# Shaping a Minibinder for the DnaA N-Terminal Domain

The target is a DnaA N-terminal domain protein from Rickettsia, and the sequence used here may represent a single domain of it.

Target sequence: MNPDSLWYKARKFLIERYNKYVDIATFSKLIVVKEDNINKKVTLKPISVFYDYYIRDRYMQALKAALQAQNCSLELISWNDNYSIIN

Starting binder, 74 residues: SDEEEEELLEEAKEEVKEEFEKLSPEDKKLIEEFIKKEGSTLEDFIEVAALYKIPDGEADPIKLLINYIKKAEK

The predicted pose of the binder on its target:
Amino acid sequence: MNPDSLWYKARKFLIERYNKYVDIATFSKLIVVKEDNINKKVTLKPISVFYDYYIRDRYMQALKAALQAQNCSLELISWNDNYSIIN
Amino acid sequence: SDEEEEELLEEAKEEVKEEFEKLSPEDKKLIEEFIKKEGSTLEDFIEVAALYKIPDGEADPIKLLINYIKKAEK
Repeated sequence: MNPDSLWYKARKFLIERYNKYVDIATFSKLIVVKEDNINKKVTLKPISVFYDYYIRDRYMQALKAALQAQNCSLELISWNDNYSIIN
Repeated sequence: SDEEEEELLEEAKEEVKEEFEKLSPEDKKLIEEFIKKEGSTLEDFIEVAALYKIPDGEADPIKLLINYIKKAEK
């Protein structure tokens, strides 16, 4: 895990606010698609349709706050969205 | 504590598994067909239903997710 990662730092923020078990059960189910340090934006994707629904339903404000603490915005793409790989 | 929350989640998952087994054949089919279509797993369905049960106190998390599936198919 990259300790300089924006998402890693946001997860540490969330662990302090909730606990490590909520992180394992919920936030660990988000994949980092992209971290854009220029535009200060982190793009995440849920690992399944059910976590997509659950996280959007219950944790959107918490995710936004954790990334805001890192001066970043959140982009949460749908489980079934295609995404571009940028080299 | 983290250990207490882990035990509560595992208990909720067992409750959800039992509730799933008691569903009508129609509801089981709806869930299983949606899972197959979306490329997910029954385990993910059970885990999310259990998560609704513990942190949020949802009385019928399987019914909540069935309603979501029905709306998503529109």

The site is largely helical and rich in aromatic side chains. Target V49, F50, Y51, Y53 and Y54 offer a broad packing surface, flanked by polar S48 and the charged pair D57 and R58. Target N19 and Y21 form a further patch, and a loop supplies W79.

All structures and outcomes here are computed, so statements about binding describe the predicted quality of an interface and rest on no experiment. Each candidate makes several changes to the incumbent, the best binder so far, and is compared with it.

## The surface around target F50 and Y54

The first candidate changes E to P at position 6, F to N at position 34, P to R at position 55 and L to K at position 65. Predicted binding is greatly reduced. In binder helix 2, F34 covers target V49 and F50, whereas the small, polar N34 only grazes target S48. Binder P6 gives up target Y21, R55 picks it up, and K65 moves from target Y53 to F50 as the pose shifts. Lost aromatic packing and a proline within helix 1 are both plausible causes.

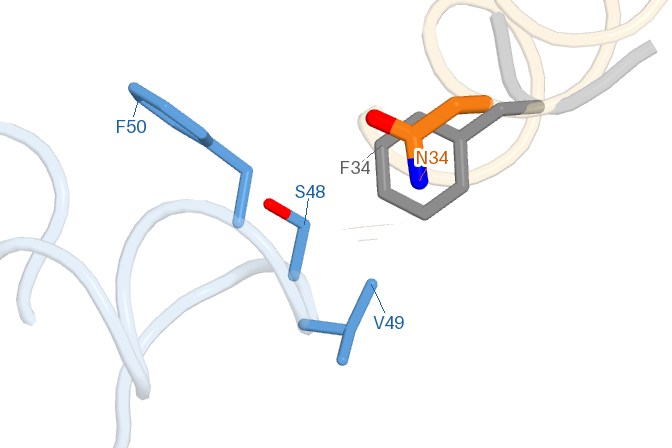
F to N at position 34, with the old binder overlaid on the new pose, the old side chain gray, the new one orange and target S48, V49 and F50 blue. Only one of the repeated predictions is pictured each time, with dashes for its possible hydrogen bonds; the description keeps to bonds found in a majority of the models.

With E to D at position 5, E to S at position 6, T to I at position 41 and V to A at position 48, the design ranks lower. Binder V48, in helix 3, rests against target F50, Y51 and Y54, and the shorter alanine no longer reaches Y54. In helix 1, positions 5, 6 and 9 all release target Y21, so the cost may be shared between these regions. Position 41 stays marginal.

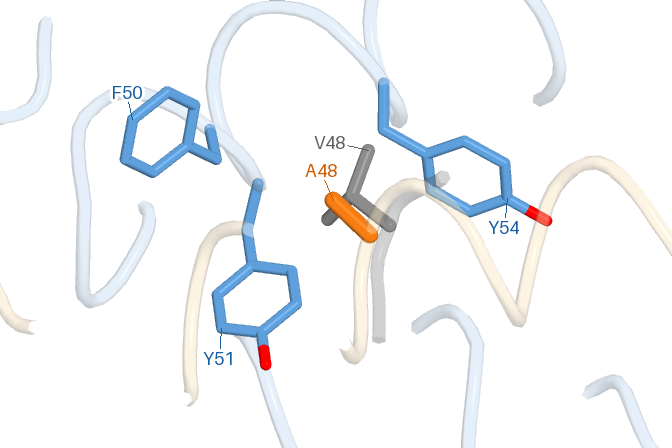
V to A at position 48, beside target F50, Y51 and Y54.

The next candidate combines E to Y at position 5, S to M at position 40 and D to F at position 56. The predicted effect is negative. Binder M40 adds packing against target S48, but Y5 lacks the hydrogen bond to target N19, and binder E38 leaves target V49 and W79. In the loop after helix 3, F56 forfeits the aspartate's salt bridge to target R58 and finds no lasting partner.

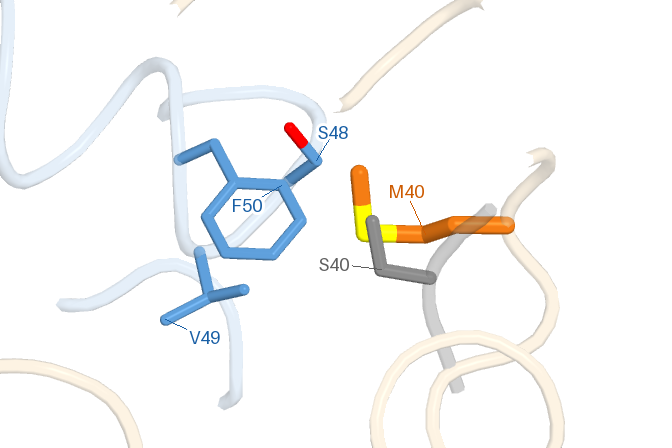
S to M at position 40, with target S48, V49 and F50.

Changing F to V at position 34, S to M at position 40, L to M at position 51 and D to Y at position 56 is computed to be strongly unfavorable. In the incumbent, binder L51 lies against target Y51 and Y54, while F34 and S40 meet target F50 and D56 pairs with target R58. The candidate cannot be placed reliably on the target, leaving no new contacts to explain the result.

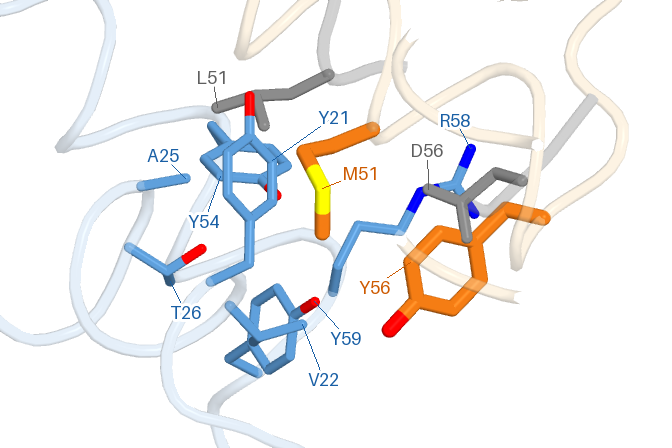
L to M at position 51 and D to Y at position 56, near target Y21, A25, Y54 and R58.

## The edge at target S48 and W79

A candidate with E to F at position 38, S to L at position 40 and Y to M at position 68 ranks far lower. Binder F38 reaches target W79 and Y83, but gives up contact with V49 and a backbone hydrogen bond to W79. Binder M68 also leaves target V49. Meanwhile L40 settles against target S48, and binder D44 loses its hydrogen bond there. The added hydrophobic contact apparently fails to repay the lost polar interactions.

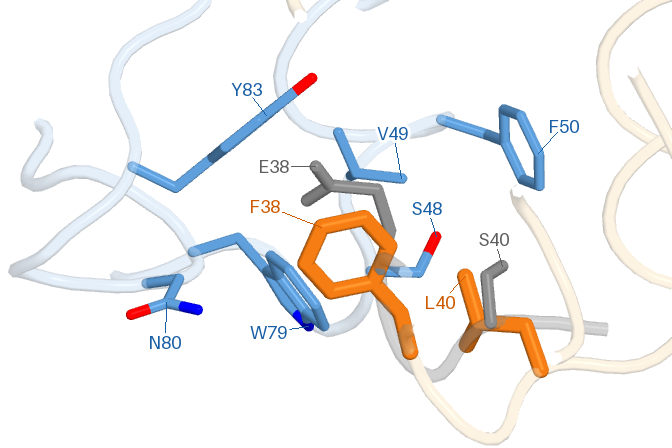
E to F at position 38 and S to L at position 40, with target S48, F50, W79 and Y83.

Next come D to P at position 2, D to K at position 44 and Y to V at position 68. Predicted binding is sharply reduced, and no dependable pose emerges. Binder D44 can accept a hydrogen bond from the target S48 hydroxyl, which a charged lysine cannot. Valine also removes the ring that lies against target V49 and Y53. Either loss could matter.

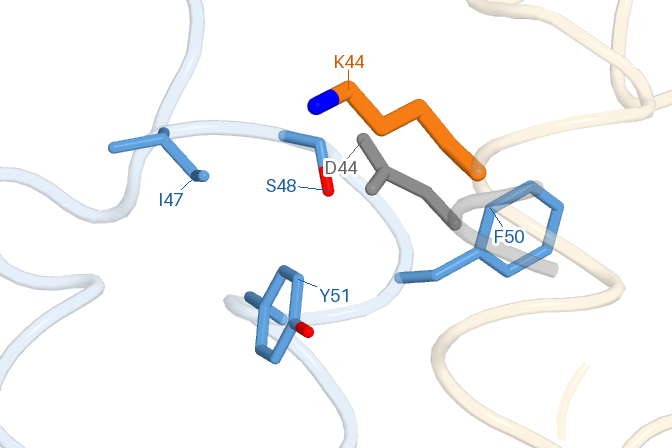
D to K at position 44, near target S48, F50 and Y51.

The predicted effect of E to I at position 38, Y to M at position 52 and Y to S at position 68 is strongly negative. Binder Y52 spans target Y53, Y54, D57 and R58 and hydrogen bonds to D57. Methionine has neither its ring nor its hydroxyl, and serine strips another ring from helix 4. Lost aromatic packing is a reasonable inference, although the candidate's placement is too uncertain to confirm it.

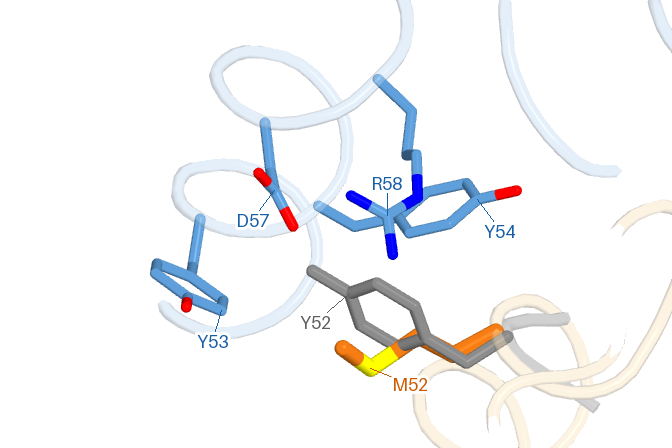
Y to M at position 52, overlaid on the earlier pose with target Y53, Y54, D57 and R58.

## Target Y53, Y54 and their charged neighbors

Another candidate changes E to Q at position 38, D to F at position 56, L to K at position 64 and Y to F at position 68. Predicted binding is improved, and all four changes pass into the new incumbent. Binder Q38 and F68 preserve their predecessors' contacts. Binder K64 still lies along target Y53 and adds a salt bridge to D57, despite the like charge of target R58 nearby. Lysine suits such a boundary because it carries its charge on a long hydrocarbon stem.

Binder F56 trades a salt bridge for packing against target Y54, R58 and Y59. The same change found no partner earlier, so its value seems to depend on its surroundings, and no single change can claim the gain.

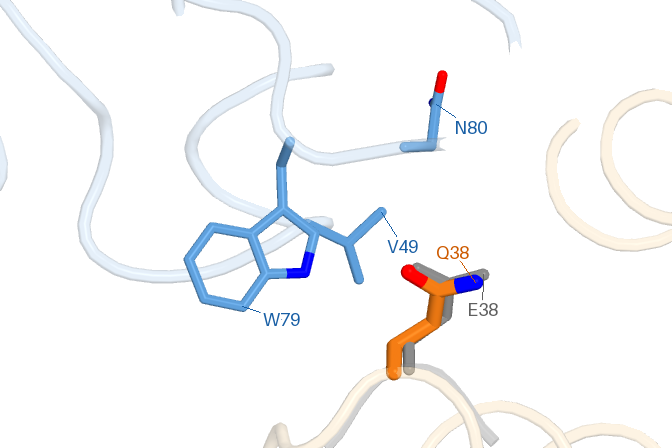
E to Q at position 38, with target V49, W79 and N80.

On this incumbent, Q to L at position 38, S to L at position 40, E to I at position 47 and V to L at position 48 are together computed to be highly unfavorable. Binder L38 loses the backbone hydrogen bond to target W79, and I47 cannot reproduce the glutamate's bond to target Y51. The larger L48 reaches target A25, but the pose shifts and binder D44 loses its bond to target S48. These polar contacts may help hold the binder in register.

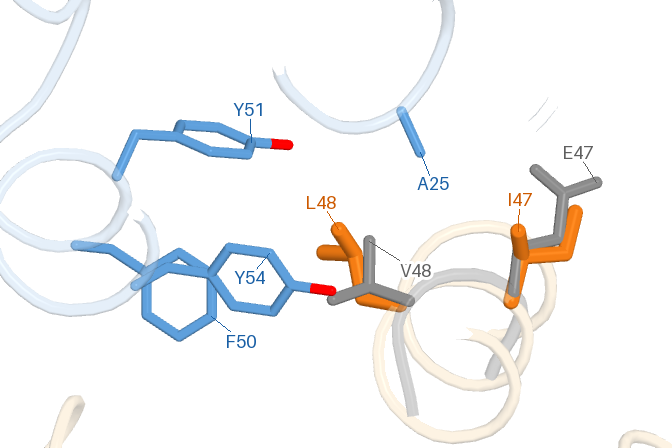
V to L at position 48 and E to I at position 47, with the old binder overlaid on the new pose near target A25, F50, Y51 and Y54.

The following candidate carries D to K at position 2, E to N at position 47, F to K at position 68 and A to H at position 72. Predicted binding is essentially unchanged, and the incumbent stays. Binder K68 forms a salt bridge with target D57, and H72 hydrogen bonds to target Y53 and N80. However, N47 loses the bond to target Y51, and binder Y52, K64 and L65 stop packing against target Y53. Gains and losses appear to cancel.

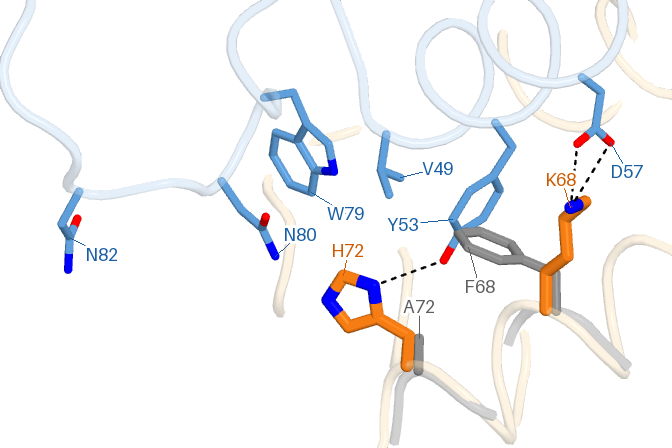
F to K at position 68 and A to H at position 72, with target V49, Y53, D57 and N80.

After L to T at position 9, V to L at position 48, E to W at position 58 and L to V at position 65, the design ranks much lower. Tryptophan removes the incumbent's salt bridge from binder E58 to target R58, while the side chains facing target Y21 and Y53 become shorter. No trustworthy pose is available to locate the fault. Leucine at 48 again accompanies a large drop, which suggests crowding without proving it.

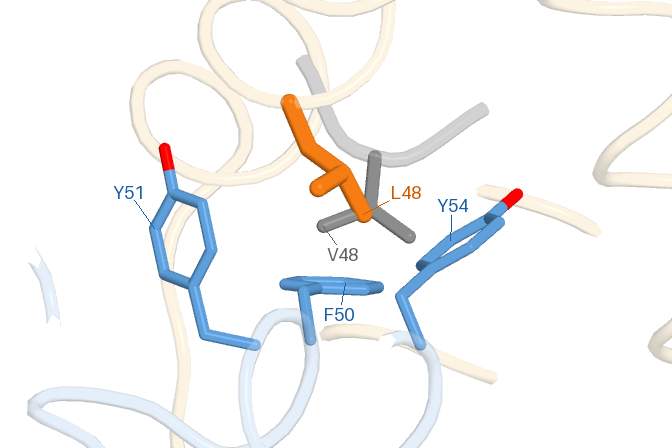
V to L at position 48, among target F50, Y51 and Y54.

## The rim and the aromatic center

The next changes are E to A at position 5, E to D at position 6, L to F at position 51 and F to Y at position 56. Predicted binding is reduced. Binder F51 extends its packing to target I24 and A25, but A5 cannot keep the hydrogen bond to target N19, and binder D6 and L9 lose target Y21. Binder Y56, only a hydroxyl larger than phenylalanine, holds no stable contact. These losses seem to outweigh the broader packing at 51.

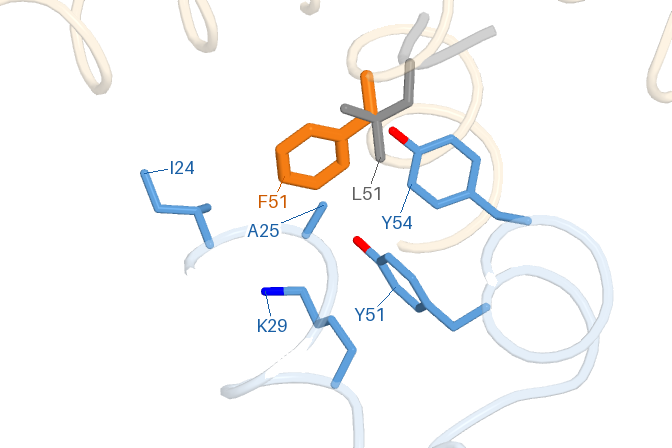
L to F at position 51, with target I24, A25, Y51 and Y54.

Combining D to Q at position 2, S to Y at position 40 and F to Q at position 56 has a large negative predicted effect. Binder Y40 meets target S48 and W79 in place of F50, while binder Q38 and D44 lose their hydrogen bonds to that edge. Binder Q56 disengages as well. Methionine, leucine and tyrosine at 40 have all appeared in lower-ranking candidates, suggesting that this loop position suits a small residue.

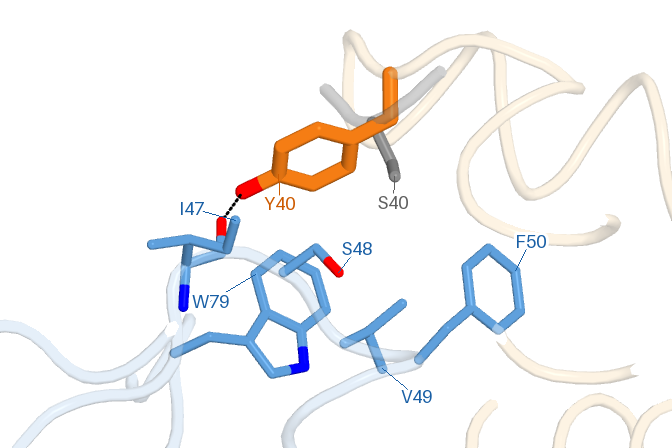
S to Y at position 40, beside target S48, F50 and W79.

A candidate bearing F to M at position 56, E to I at position 58 and L to F at position 65 is computed to be very unfavorable. Neither new loop residue keeps hold of the target, so both the aromatic packing and the salt bridge around target R58 vanish. Binder F65 adds contact with target F50, but binder D44 loses its bond to S48. Hydrophobic character alone appears insufficient in this loop.

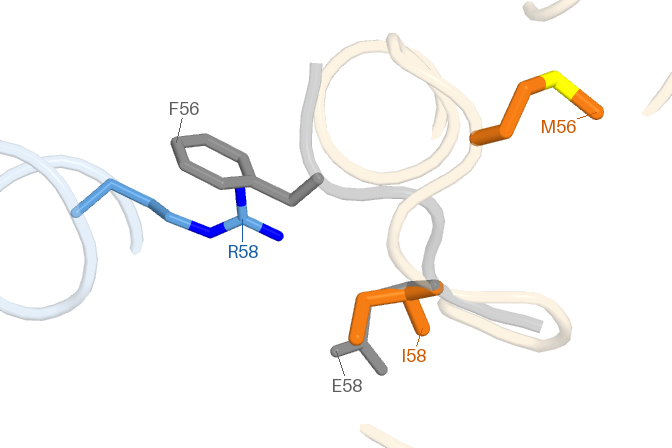
F to M at position 56 and E to I at position 58, with the old binder overlaid on the new pose beside target R58.

Within helix 3, the next candidate changes F to L at position 45, V to S at position 48 and Y to K at position 52. It ranks far below the incumbent. The original side chains together cover target F50, Y51, Y53 and Y54. Smaller or more polar replacements probably match that aromatic surface poorly, though the prediction settles on no reliable arrangement.

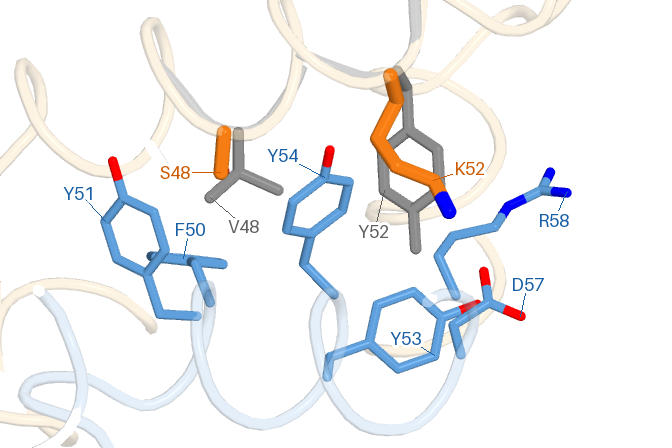
Y to K at position 52 and V to S at position 48, overlaid on the earlier pose with target F50, Y53, Y54 and D57.

With D to P at position 2, F to I at position 34, I to A at position 35 and E to D at position 47, predicted binding is greatly reduced. Binder I34 and A35 still touch target F50, but positions 34 and 68 both lose target V49. Binder D47 keeps the negative charge yet misses the hydrogen bond to target Y51, presumably because it is a methylene shorter. Reach seems to matter even when chemical class is preserved.

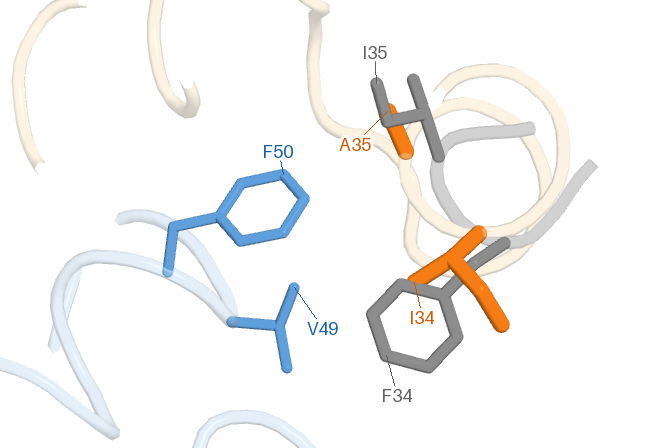
F to I at position 34 and I to A at position 35, against target V49 and F50.

## The hydroxyls of target S48 and Y51

Another candidate introduces L to V at position 9, D to E at position 44 and K to Q at position 74. It ranks higher and becomes the incumbent, carrying all three changes forward. Binder V9 retains target Y21, and position 74 has no persistent contact before or after. Binder E44 preserves the hydrogen bond to target S48 but sheds the aspartate's packing against S48 and Y51. The contacts do not explain the gain.

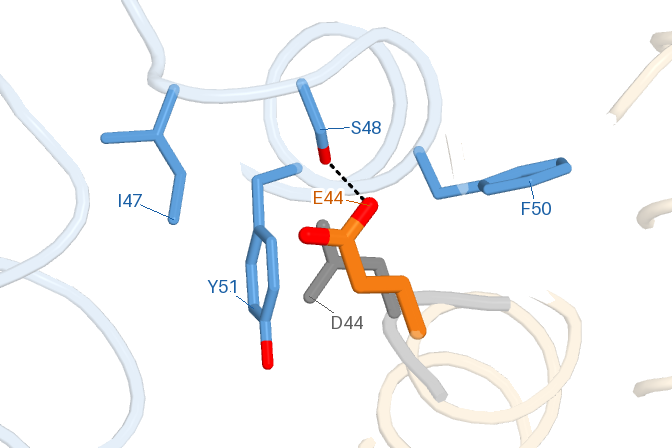
D to E at position 44, with target I47, S48, F50 and Y51.

For Q to M at position 38, E to R at position 47, Y to H at position 52 and K to R at position 64, the predicted effect is strongly negative. Binder R64 keeps the salt bridge to target D57, but M38 and R47 lose the hydrogen bonds to target W79 and Y51, respectively. Binder H52 leaves target D57 for A25 and T26 as the pose shifts, and binder E5 and E6 release target Y21. The new contacts appear to be poor substitutes for the old.

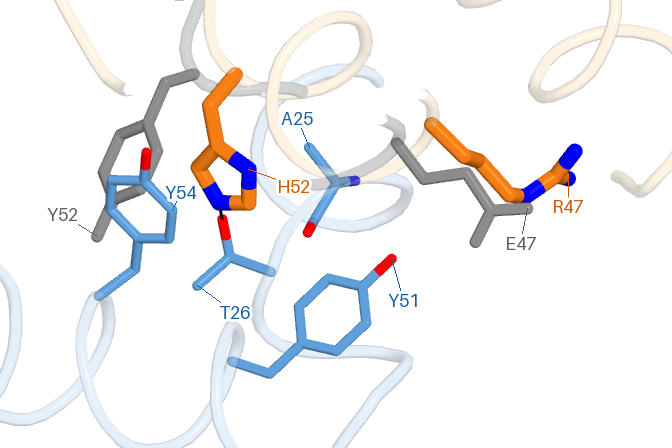
Y to H at position 52 and E to R at position 47, with the old binder overlaid on the new pose near target A25, T26, Y51 and Y54.

## The interface as a whole

The best design overall is the incumbent carrying V9, Q38, E44, F56, K64, F68 and Q74. It ranks higher than the starting binder, and its interface is predicted with confidence.

Final binder: SDEEEEELVEEAKEEVKEEFEKLSPEDKKLIEEFIKKQGSTLEEFIEVAALYKIPFGEADPIKKLINFIKKAEQ

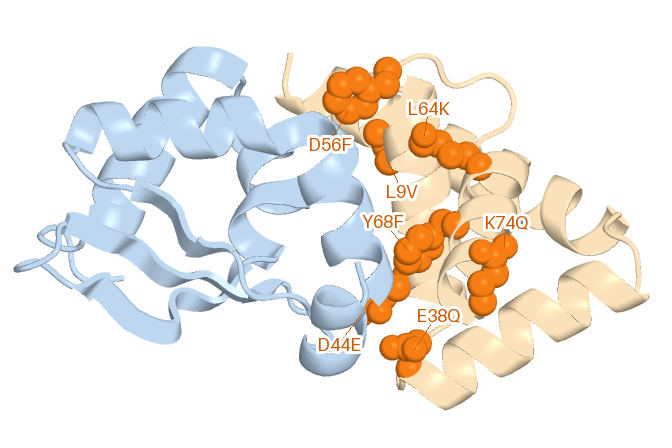
The final complex, with the target pale blue, the binder pale orange and side chains that differ from the start shown as orange spheres.

Because the changes come in groups, the preferences of individual positions remain inferences. The predictions favor a closely fitted hydrophobic center: binder F34, I35 and F45 around target F50, a compact V48 and an aliphatic L51 against target Y54, and Y52 joining ring packing to a hydrogen bond with target D57. Binder L65 and F68 cover target Y53, although lysine at 68 is tolerated in one combination.

Around that center, they favor polar side chains of suitable length: binder E5 for target N19, glutamine or glutamate at 38 beside target W79, an acid at 44 for target S48, and E47 for target Y51. Near target D57 and R58, the preferred arrangement combines binder F56, E58 and K64, while helix 1 stays against target Y21.

The predictions disfavor combinations that enlarge binder position 40, remove the rings at 34 or 52, resize V48, or exchange hydrogen bonds at the rim for hydrophobic bulk. Candidates fare best when they keep the central packing and its surrounding hydrogen bonds in place.